A minibinder against NADH dehydrogenase subunit C

The starting design was an 86-residue minibinder that sat with one of its strands paired against a strand of its target, NADH dehydrogenase subunit C from Methanomassiliicoccales. All structures here were modelled, so every effect on binding is a prediction and none was measured.

Target sequence: MSIHANDGAIEKIAERQSLENVRLATIITVDKGDGNLELIYVLDVNGALTSINCEFPQDQELASLSSVFAGAENMEREIIDLMGIRFEGIRGGLFLEPGSSIIAPLRKQPLGVK

Starting binder sequence: MRLYYIRIELGEDEDVVEIFERVVDFFRRNRRRVLWPFVFVEKDKDEDLYRFYFRVLAEDDDEAEELLELLREEFPDYDIEEAFFN

Folding the sequences together gives this model.
């Protein structure tokens, strides 16, 4: 039984890595505009990109992929800071000023375009 | 070196992973370095479009502007601009 919306995706990624040469290329975050978010885990499997995704309500805490890929922690920290998504056991604070009450700046509004 | 964010406007029917692949390929062909892994996509509240954001490393504003011009030449049917976040 899953306790996080992304447990199934993490299990698939971990299984794939145990069988093949897999690198985590990026985690794409999609704000669908309807109260749901999507994570797209983009994997490099033997030089070809493939993806595993999960959709979830914006208020849910997710599990961290960092136990499978250590590099995921920094990606998840950026997502916390910029998108307001929570990952169990992962702290934000990389890109927001200390004491800021700004949460999910990318989901609310960009500051501008040039 | 400075960090710059680039925004590409996408139609609702476009595949985000495909756009990511095209951007990666563009940077490889142009021997430019980009800071992955950050990629973010958001749906516009009022329009049927998505905003695809990614991060690049450039020496200064002049190099960032040159890169933006190259991106527009490579993706001529797309609205591409530098984005700012506090």
């Amino acid at each position: 039984m899953s306790i996080h919306a992304n447990d199934g995706a993490i299990e698939k990624i971990a299984e794939r890595q145990s069988l093949e040469n897999v690198r985590l290329a990026t985690i794409i975050t999609v704000d669908k505009g309807d109260g749901n978010l999507e994570l797209i885990y983009v994997l490099d499997v033997n030089g070809a990109l493939t993806s595993i995704n999960c959709e979830f309500p914006q208020d849910q805490e997710l599990a961290s992929l960092s136990s499978v890929f250590a590099g995921a922690e920094n990606m998840e920290r950026e997502i916390i800071d910029l998108m307001g998504i929570r990952f169990e056991g992962i702290r934000g604070g990389l890109f927001l000023e200390p004491g800021s009450s700004i949460i999910a700046p990318l989901r609310k509004q960009p500051l501008g375009v040039k | 070196m400075r960090l710059y964010y680039i925004r590409i406007e996408l139609g609702e029917d476009e595949d985000v992973v495909e756009i990511f692949e095209r951007v990666v390929d563009f940077f490889r062909r142009n021997r430019r370095r980009v800071l992955w892994p950050f990629v973010f996509v958001e749906k516009d509240k009022d329009e049927d479009l998505y905003r695809f954001y990614f991060r690049v490393l450039a020496e200064d504003d002049d190099e960032a502007e040159e890169l933006l011009e190259l991106l527009r030449e490579e993706f001529p049917d797309y609205d591409i601009e530098e984005a700012f976040f506090n």

Binder V39, V41 and K43, on the second strand, made backbone hydrogen bonds with target T29 and D31. On one side of this pairing, the binder's first helix laid V16, F20 and E21 over a patch of target sheet formed by T26, I28, V42 and L49. On the other, binder F38 and F40 reached a mostly hydrophobic surface around target L82, M83 and L106. Binder F85 also met target L106, and binder R55 formed a salt bridge with target E78.

Predicted binding after V to I at position 39 was on par with that of the starting design, which remained the baseline. Both residues rested against target I28 and hydrogen bonded through the backbone to target T29, so the extra methyl group apparently found nothing new to touch.

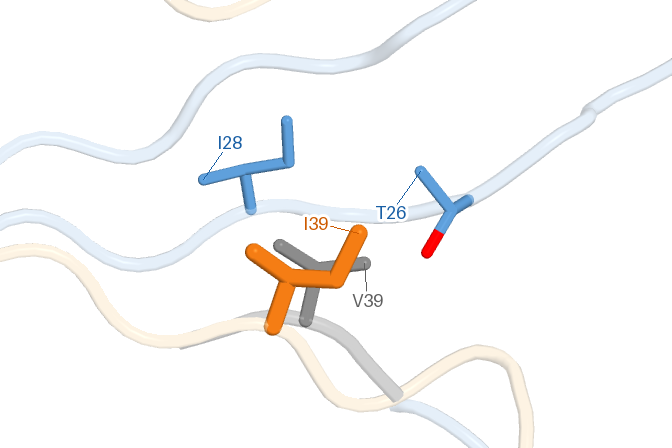
V to I at position 39 near target T26 and I28, with the old side chain in gray, the new one in orange and target residues in blue. Here and below, any dashes link polar atoms that lie close in one sampled model; the text goes by what most predictions agree on, which may be fewer bonds.

K to W at position 43, with A to M at position 83, gave a far worse predicted binder. Binder W43 kept the lysine's backbone bond to target D31 and its contact with target K32, while binder M83 only grazed target P110. These contacts did not explain the drop, and neither mutation was tried alone.

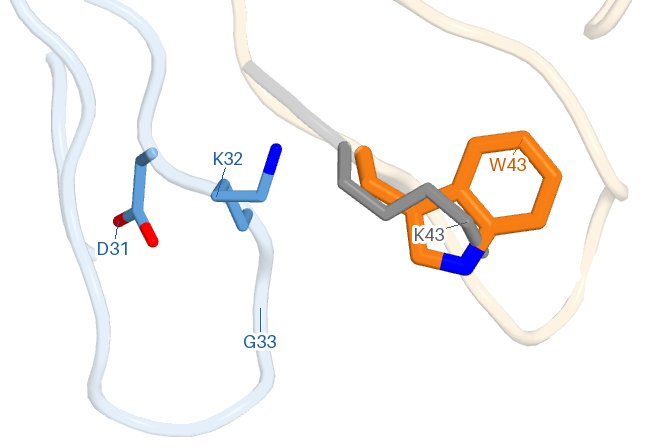
K to W at position 43, beside target D31, K32 and G33.

The variant with N to Y at position 86 was predicted to bind about as tightly as the baseline and was not kept. The terminal asparagine had no stable partner, and the tyrosine merely brushed target I102, P105 and L111, probably burying too little of its ring to matter.

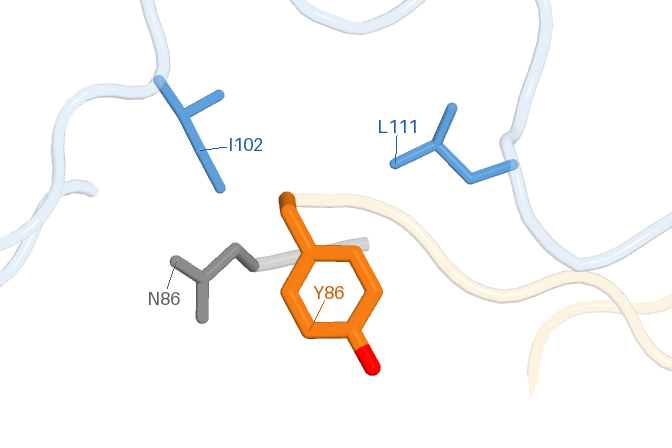
N to Y at position 86, with target I102 and L111.

Modelled binding after P to L at position 37 was worse than that of the baseline. The backbone hydrogen bond to target T26 survived, so the contacts offered no explanation. Proline restricts the backbone, and it may have helped shape the loop leading into the binder's pairing strand.

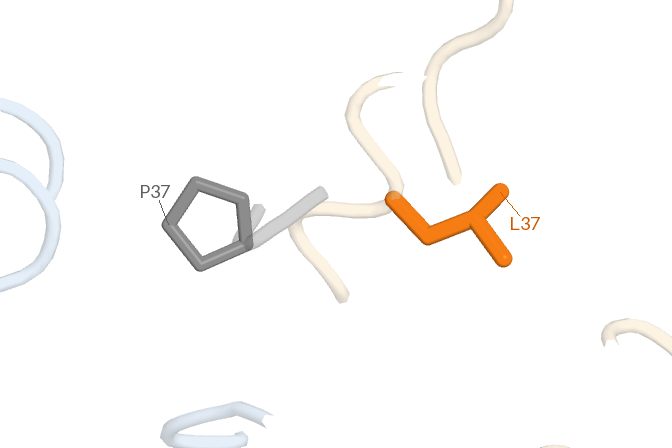
P to L at position 37, with the old binder superimposed on the new pose.

E to Y at position 81 made a better predicted binder, which became the baseline. The glutamate, on the binder's fourth strand, had made no lasting contact, whereas the tyrosine lay against V113 and K114 at the end of the target chain. Binder V39 and F40 meanwhile lost their contacts with target T29. The gain could have come from the new packing or from removing the glutamate.

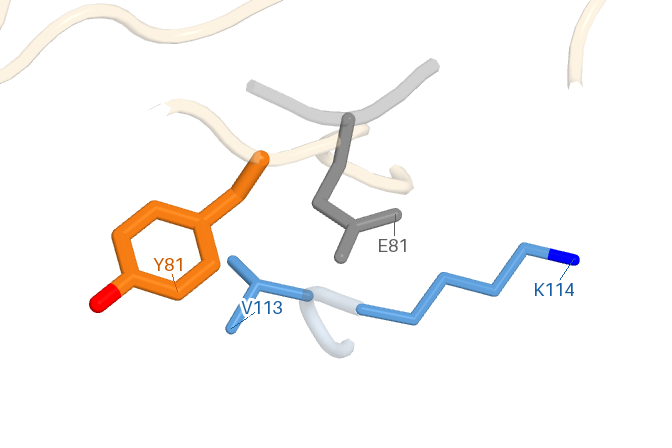
E to Y at position 81, alongside target V113 and K114.

With F to I at position 40, the complex was predicted to be far less tight than the baseline. Isoleucine still reached target M83 and L106 and added L82, although binder Y5 came away from target L106. Reaching the same neighbours was evidently not enough. A short, beta-branched side chain probably filled this space less well than the broad ring.

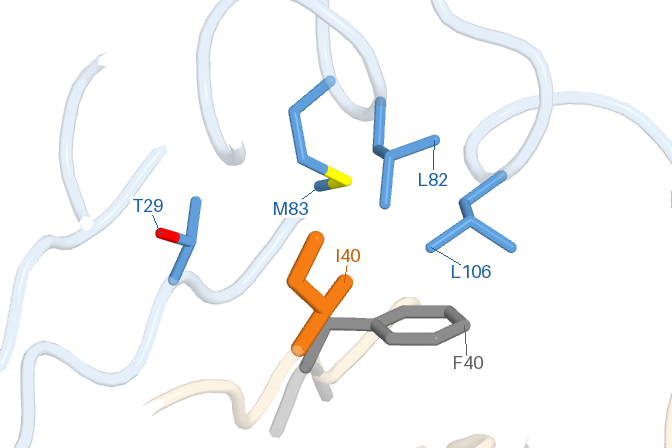
F to I at position 40, among target T29, L82, M83 and L106.

Computed binding after R to Y at position 7 and F to I at position 20 was far worse than that of the baseline. Binder Y7 settled against target V113, which the arginine had only skimmed. Binder F20 had spanned target T26, I28, V42 and L49, but isoleucine reached only I28, and binder V16 and F38 lost contacts too. Despite some new packing elsewhere, the helix's smaller footprint seemed the likelier cause, though this pair alone could not establish that.

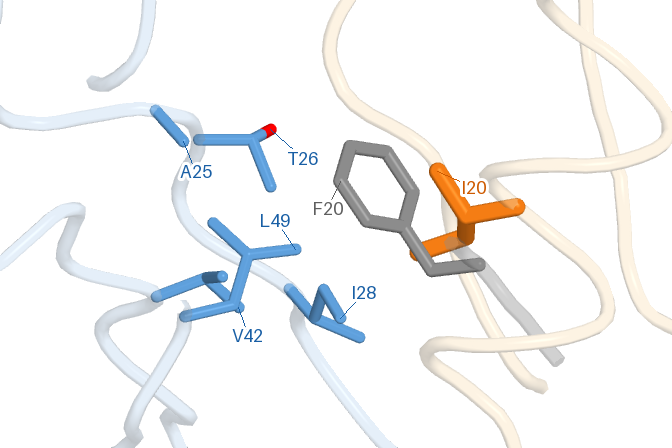
F to I at position 20, facing target A25, T26, I28, V42 and L49.

F to N at position 20, with F to T at position 40, produced a far worse predicted binder. It could not be placed reliably on the target, so its contacts could not be read. Small polar residues had replaced a ring on each side of the strand pairing, presumably removing much of the hydrophobic burial.

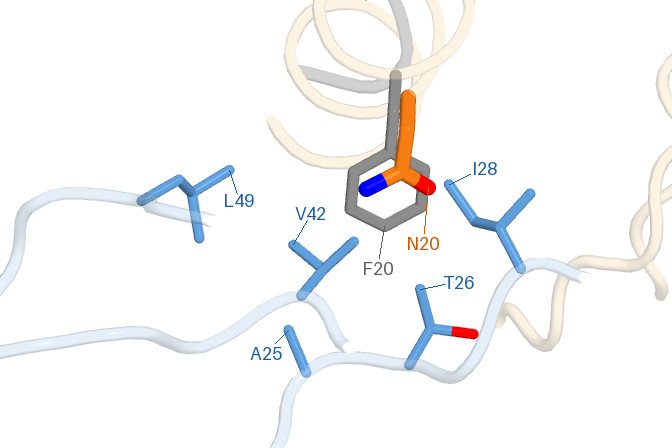
F to N at position 20, with target A25, T26, I28, V42 and L49.

The variant with R to A at position 55 was expected to bind far less tightly than the baseline. Arginine had reached from the binder's third strand to form a salt bridge with target E78, and alanine made no persistent contact. Binder W36 moved against that glutamate, but its packing apparently could not replace the polar partner.

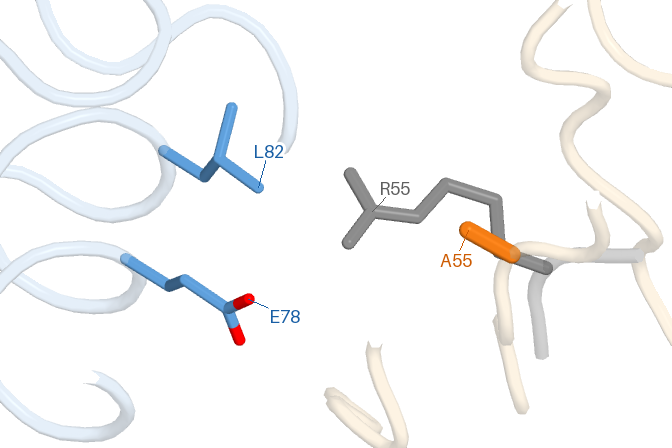
R to A at position 55, opposite target E78 and L82.

Predicted binding after Y to A at position 81 and F to L at position 84 was level with the baseline, so binder Y81 and F84 stayed. Alanine hardly reached target V113 and K114. Leucine also gave up those residues but kept the backbone bonds to target L111 and G112, and binder A83 gained contact with target P110. Unless these changes offset one another, neither ring was essential, and the earlier gain at position 81 may have owed more to losing the glutamate.

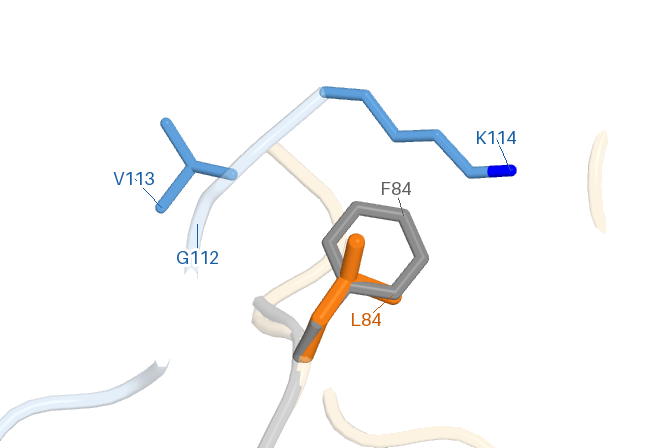
F to L at position 84, next to target G112, V113 and K114.

V to R at position 24, with E to Q at position 42, yielded a better predicted binder, and both mutations joined the baseline. Valine had made no regular contact, but arginine stretched from the first helix to form a salt bridge with target D44 and lean on target L49. Binder E42 had sat at the fringe of target D31, a like charge, whereas glutamine hydrogen bonded to the backbone of target L106 and Q109. Its amide can donate hydrogen bonds, which a carboxylate cannot. Binder V39 also recovered its backbone bond to target T29. Either mutation, or both, could have supplied the gain.

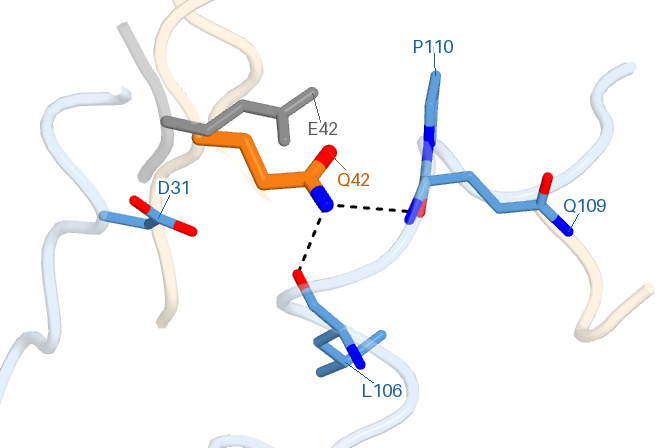
E to Q at position 42, with target D31, L106, Q109 and P110.

The variant with F to P at position 38 was predicted to bind more tightly than the baseline and replaced it. Phenylalanine had touched target E78, L82 and L106, while proline tucked against target I27, M75, E78 and I79. Binder P37 lost its backbone bond to target T26, but binder V39 gained one to target I27. I suspect proline set the loop in a shape that fitted the target helix and extended the strand pairing.

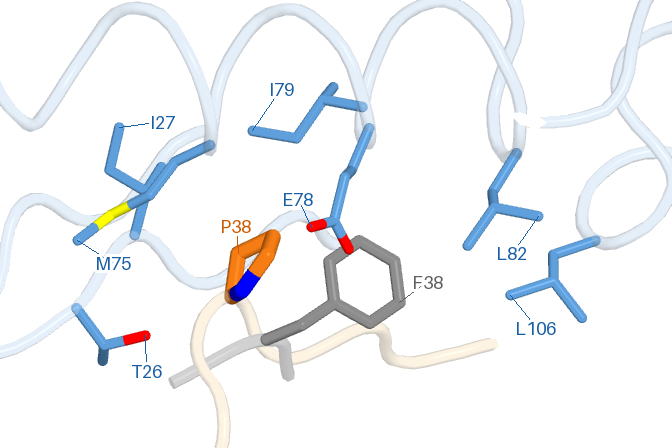
F to P at position 38, amid target I27, M75, E78, I79, L82 and L106.

Modelled binding after P to Y at position 38 and F to M at position 40 was worse than that of the new baseline. Of the proline's partners, tyrosine kept only target E78, and the bond between binder V39 and target I27 disappeared. Methionine held most of the phenylalanine's contacts but lost target I79. This looked like a reversal of the loop rearrangement, though the cost could not be assigned to either mutation.

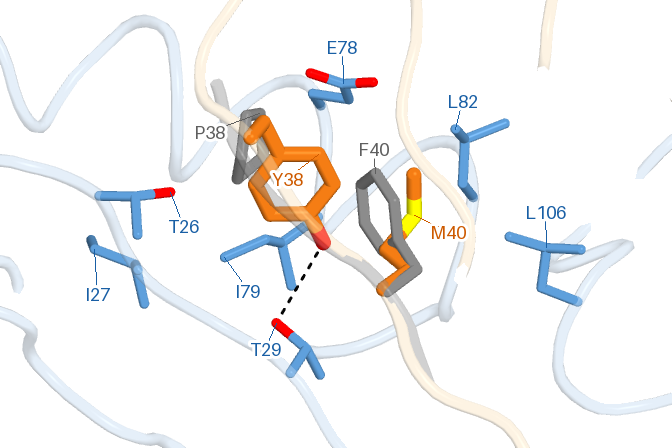
P to Y at position 38 and F to M at position 40, near target I27, E78, I79, L82 and L106.

F to L at position 20 gave a worse predicted binder. In this baseline the ring covered target A25, T26, V42 and L49, and leucine retained only V42. Binder V16 also parted from target I28, and binder P38 from target I27. Hydrophobicity alone seemed insufficient for a patch of sheet this wide.

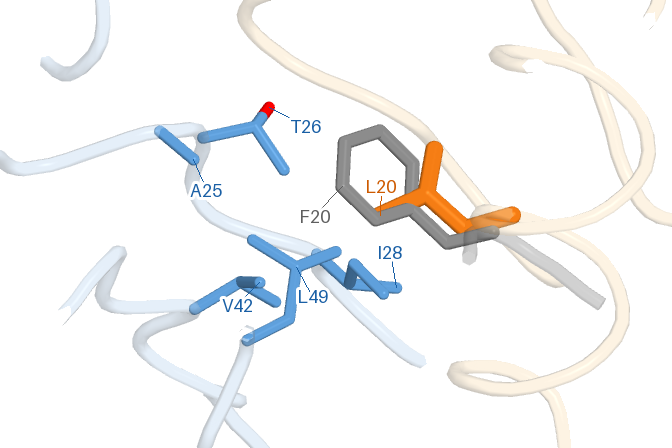
F to L at position 20, over target A25, T26, I28, V42 and L49.

With F to I at position 20 as the only mutation, the complex was computed to be far less tight than the baseline. Isoleucine lost the ring's contacts and made just a glancing one with target I28. It fared worse than leucine, perhaps because beta branching shortens its reach and suits a helix less well. This supported the suspicion that it had hurt the earlier variant carrying binder Y7.

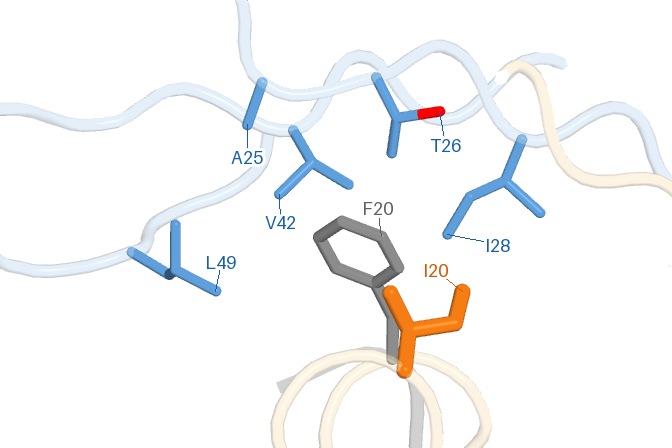
F to I at position 20, shown with target A25, T26, I28, V42 and L49.

Predicted binding after F to L at position 40 and F to I at position 84 fell below that of the baseline. Leucine kept target L82, M83 and L106 but no longer reached E78 or I79. Isoleucine preserved the backbone bond to target G112 and lost contact with target K114. Earlier variants pointed toward position 40 as the more sensitive site, but this one did not separate the two.

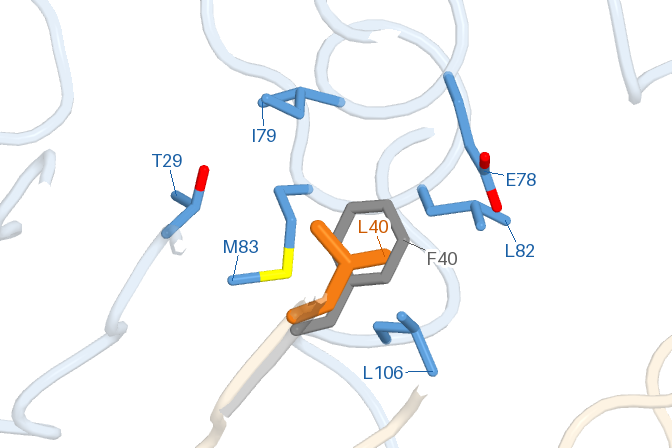
F to L at position 40, among target T29, E78, I79, L82, M83 and L106.

N to R at position 86 brought no real change in predicted binding, and the asparagine stayed. In this baseline it hydrogen bonded to the backbone of target P110 and G112, while arginine kept only the bond to P110. As with tyrosine, the binder's terminal position appeared tolerant.

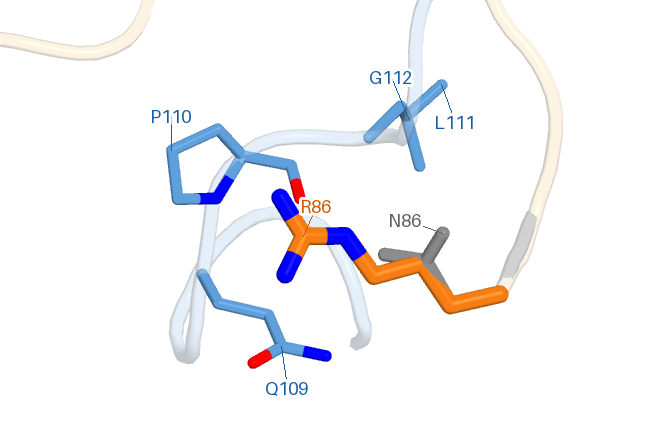
N to R at position 86, beside target Q109, P110, L111 and G112.

The variant with R to H at position 55 was expected to bind about as tightly as the baseline and was not carried forward. Histidine replaced the salt bridge to target E78 with a hydrogen bond, and binder Y5 gained a bond to that glutamate as binder W36 lost one. Set beside the alanine result on an earlier baseline, this suggested that a polar partner for target E78 mattered more than a full positive charge.

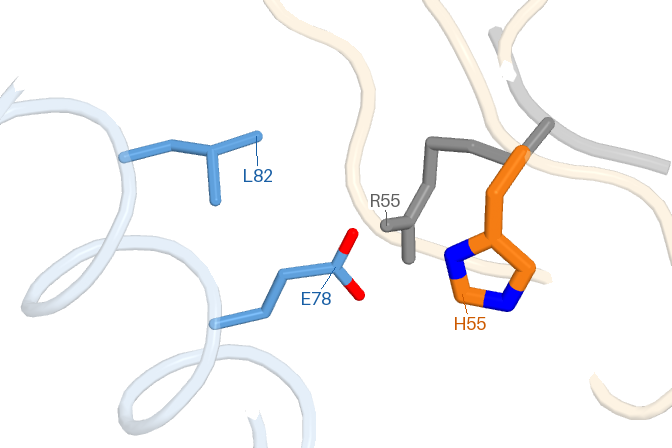
R to H at position 55, opposite target E78 and L82.

Computed binding after R to K at position 72 was on par with the baseline, which stood unchanged. Neither side chain engaged the target from this site on the binder's second helix. Binder R7 lost its packing against target V113 at no evident cost.

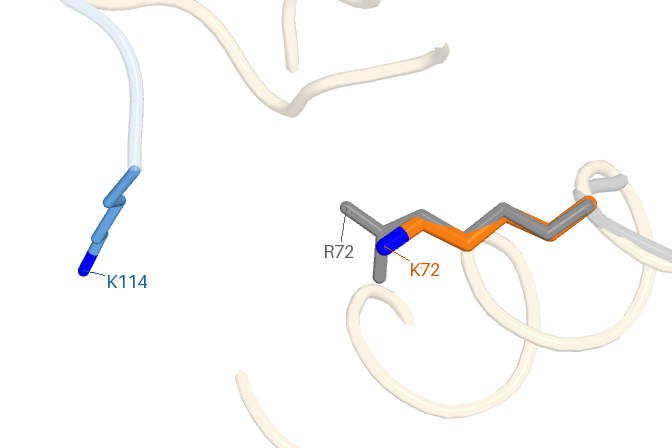
R to K at position 72, with target K114.

The best design overall carried four mutations: V to R at position 24, F to P at position 38, E to Q at position 42 and E to Y at position 81. Its predicted binding was far better than that of the starting design, and its interface was modelled with confidence.

Final binder sequence: MRLYYIRIELGEDEDVVEIFERVRDFFRRNRRRVLWPPVFVQKDKDEDLYRFYFRVLAEDDDEAEELLELLREEFPDYDIYEAFFN

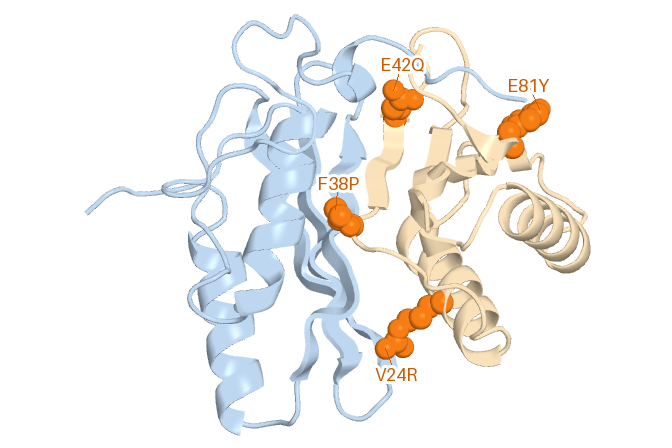
The final complex, with the target in pale blue, the binder in pale orange and side chains that differ from the start as orange spheres.

For this target, the predictions favored a binder strand, here positions 39 to 43, paired through its backbone with target I27, T29 and D31 and flanked by two phenylalanines. Binder F20 covered the target sheet around T26, V42 and L49, while binder F40 filled the space by target I79, L82, M83 and L106. Prolines were preferred at binder positions 37 and 38, leading into the strand. Position 55 called for a side chain able to bond with target E78, and either arginine or histidine served.

Around that core, the predictions favored binder R24 and Q42, tested only together, facing target D44 and the backbone of target L106 and Q109 respectively. Tyrosine did better than glutamate at binder position 81, although its ring may have been dispensable, and positions 72 and 86 tolerated what was tried. The predictions argued chiefly against trading either central ring for an aliphatic or small polar side chain, replacing the loop prolines, or cutting position 55 back to alanine. They also disfavored combining binder W43 with binder M83, for reasons the contacts did not reveal.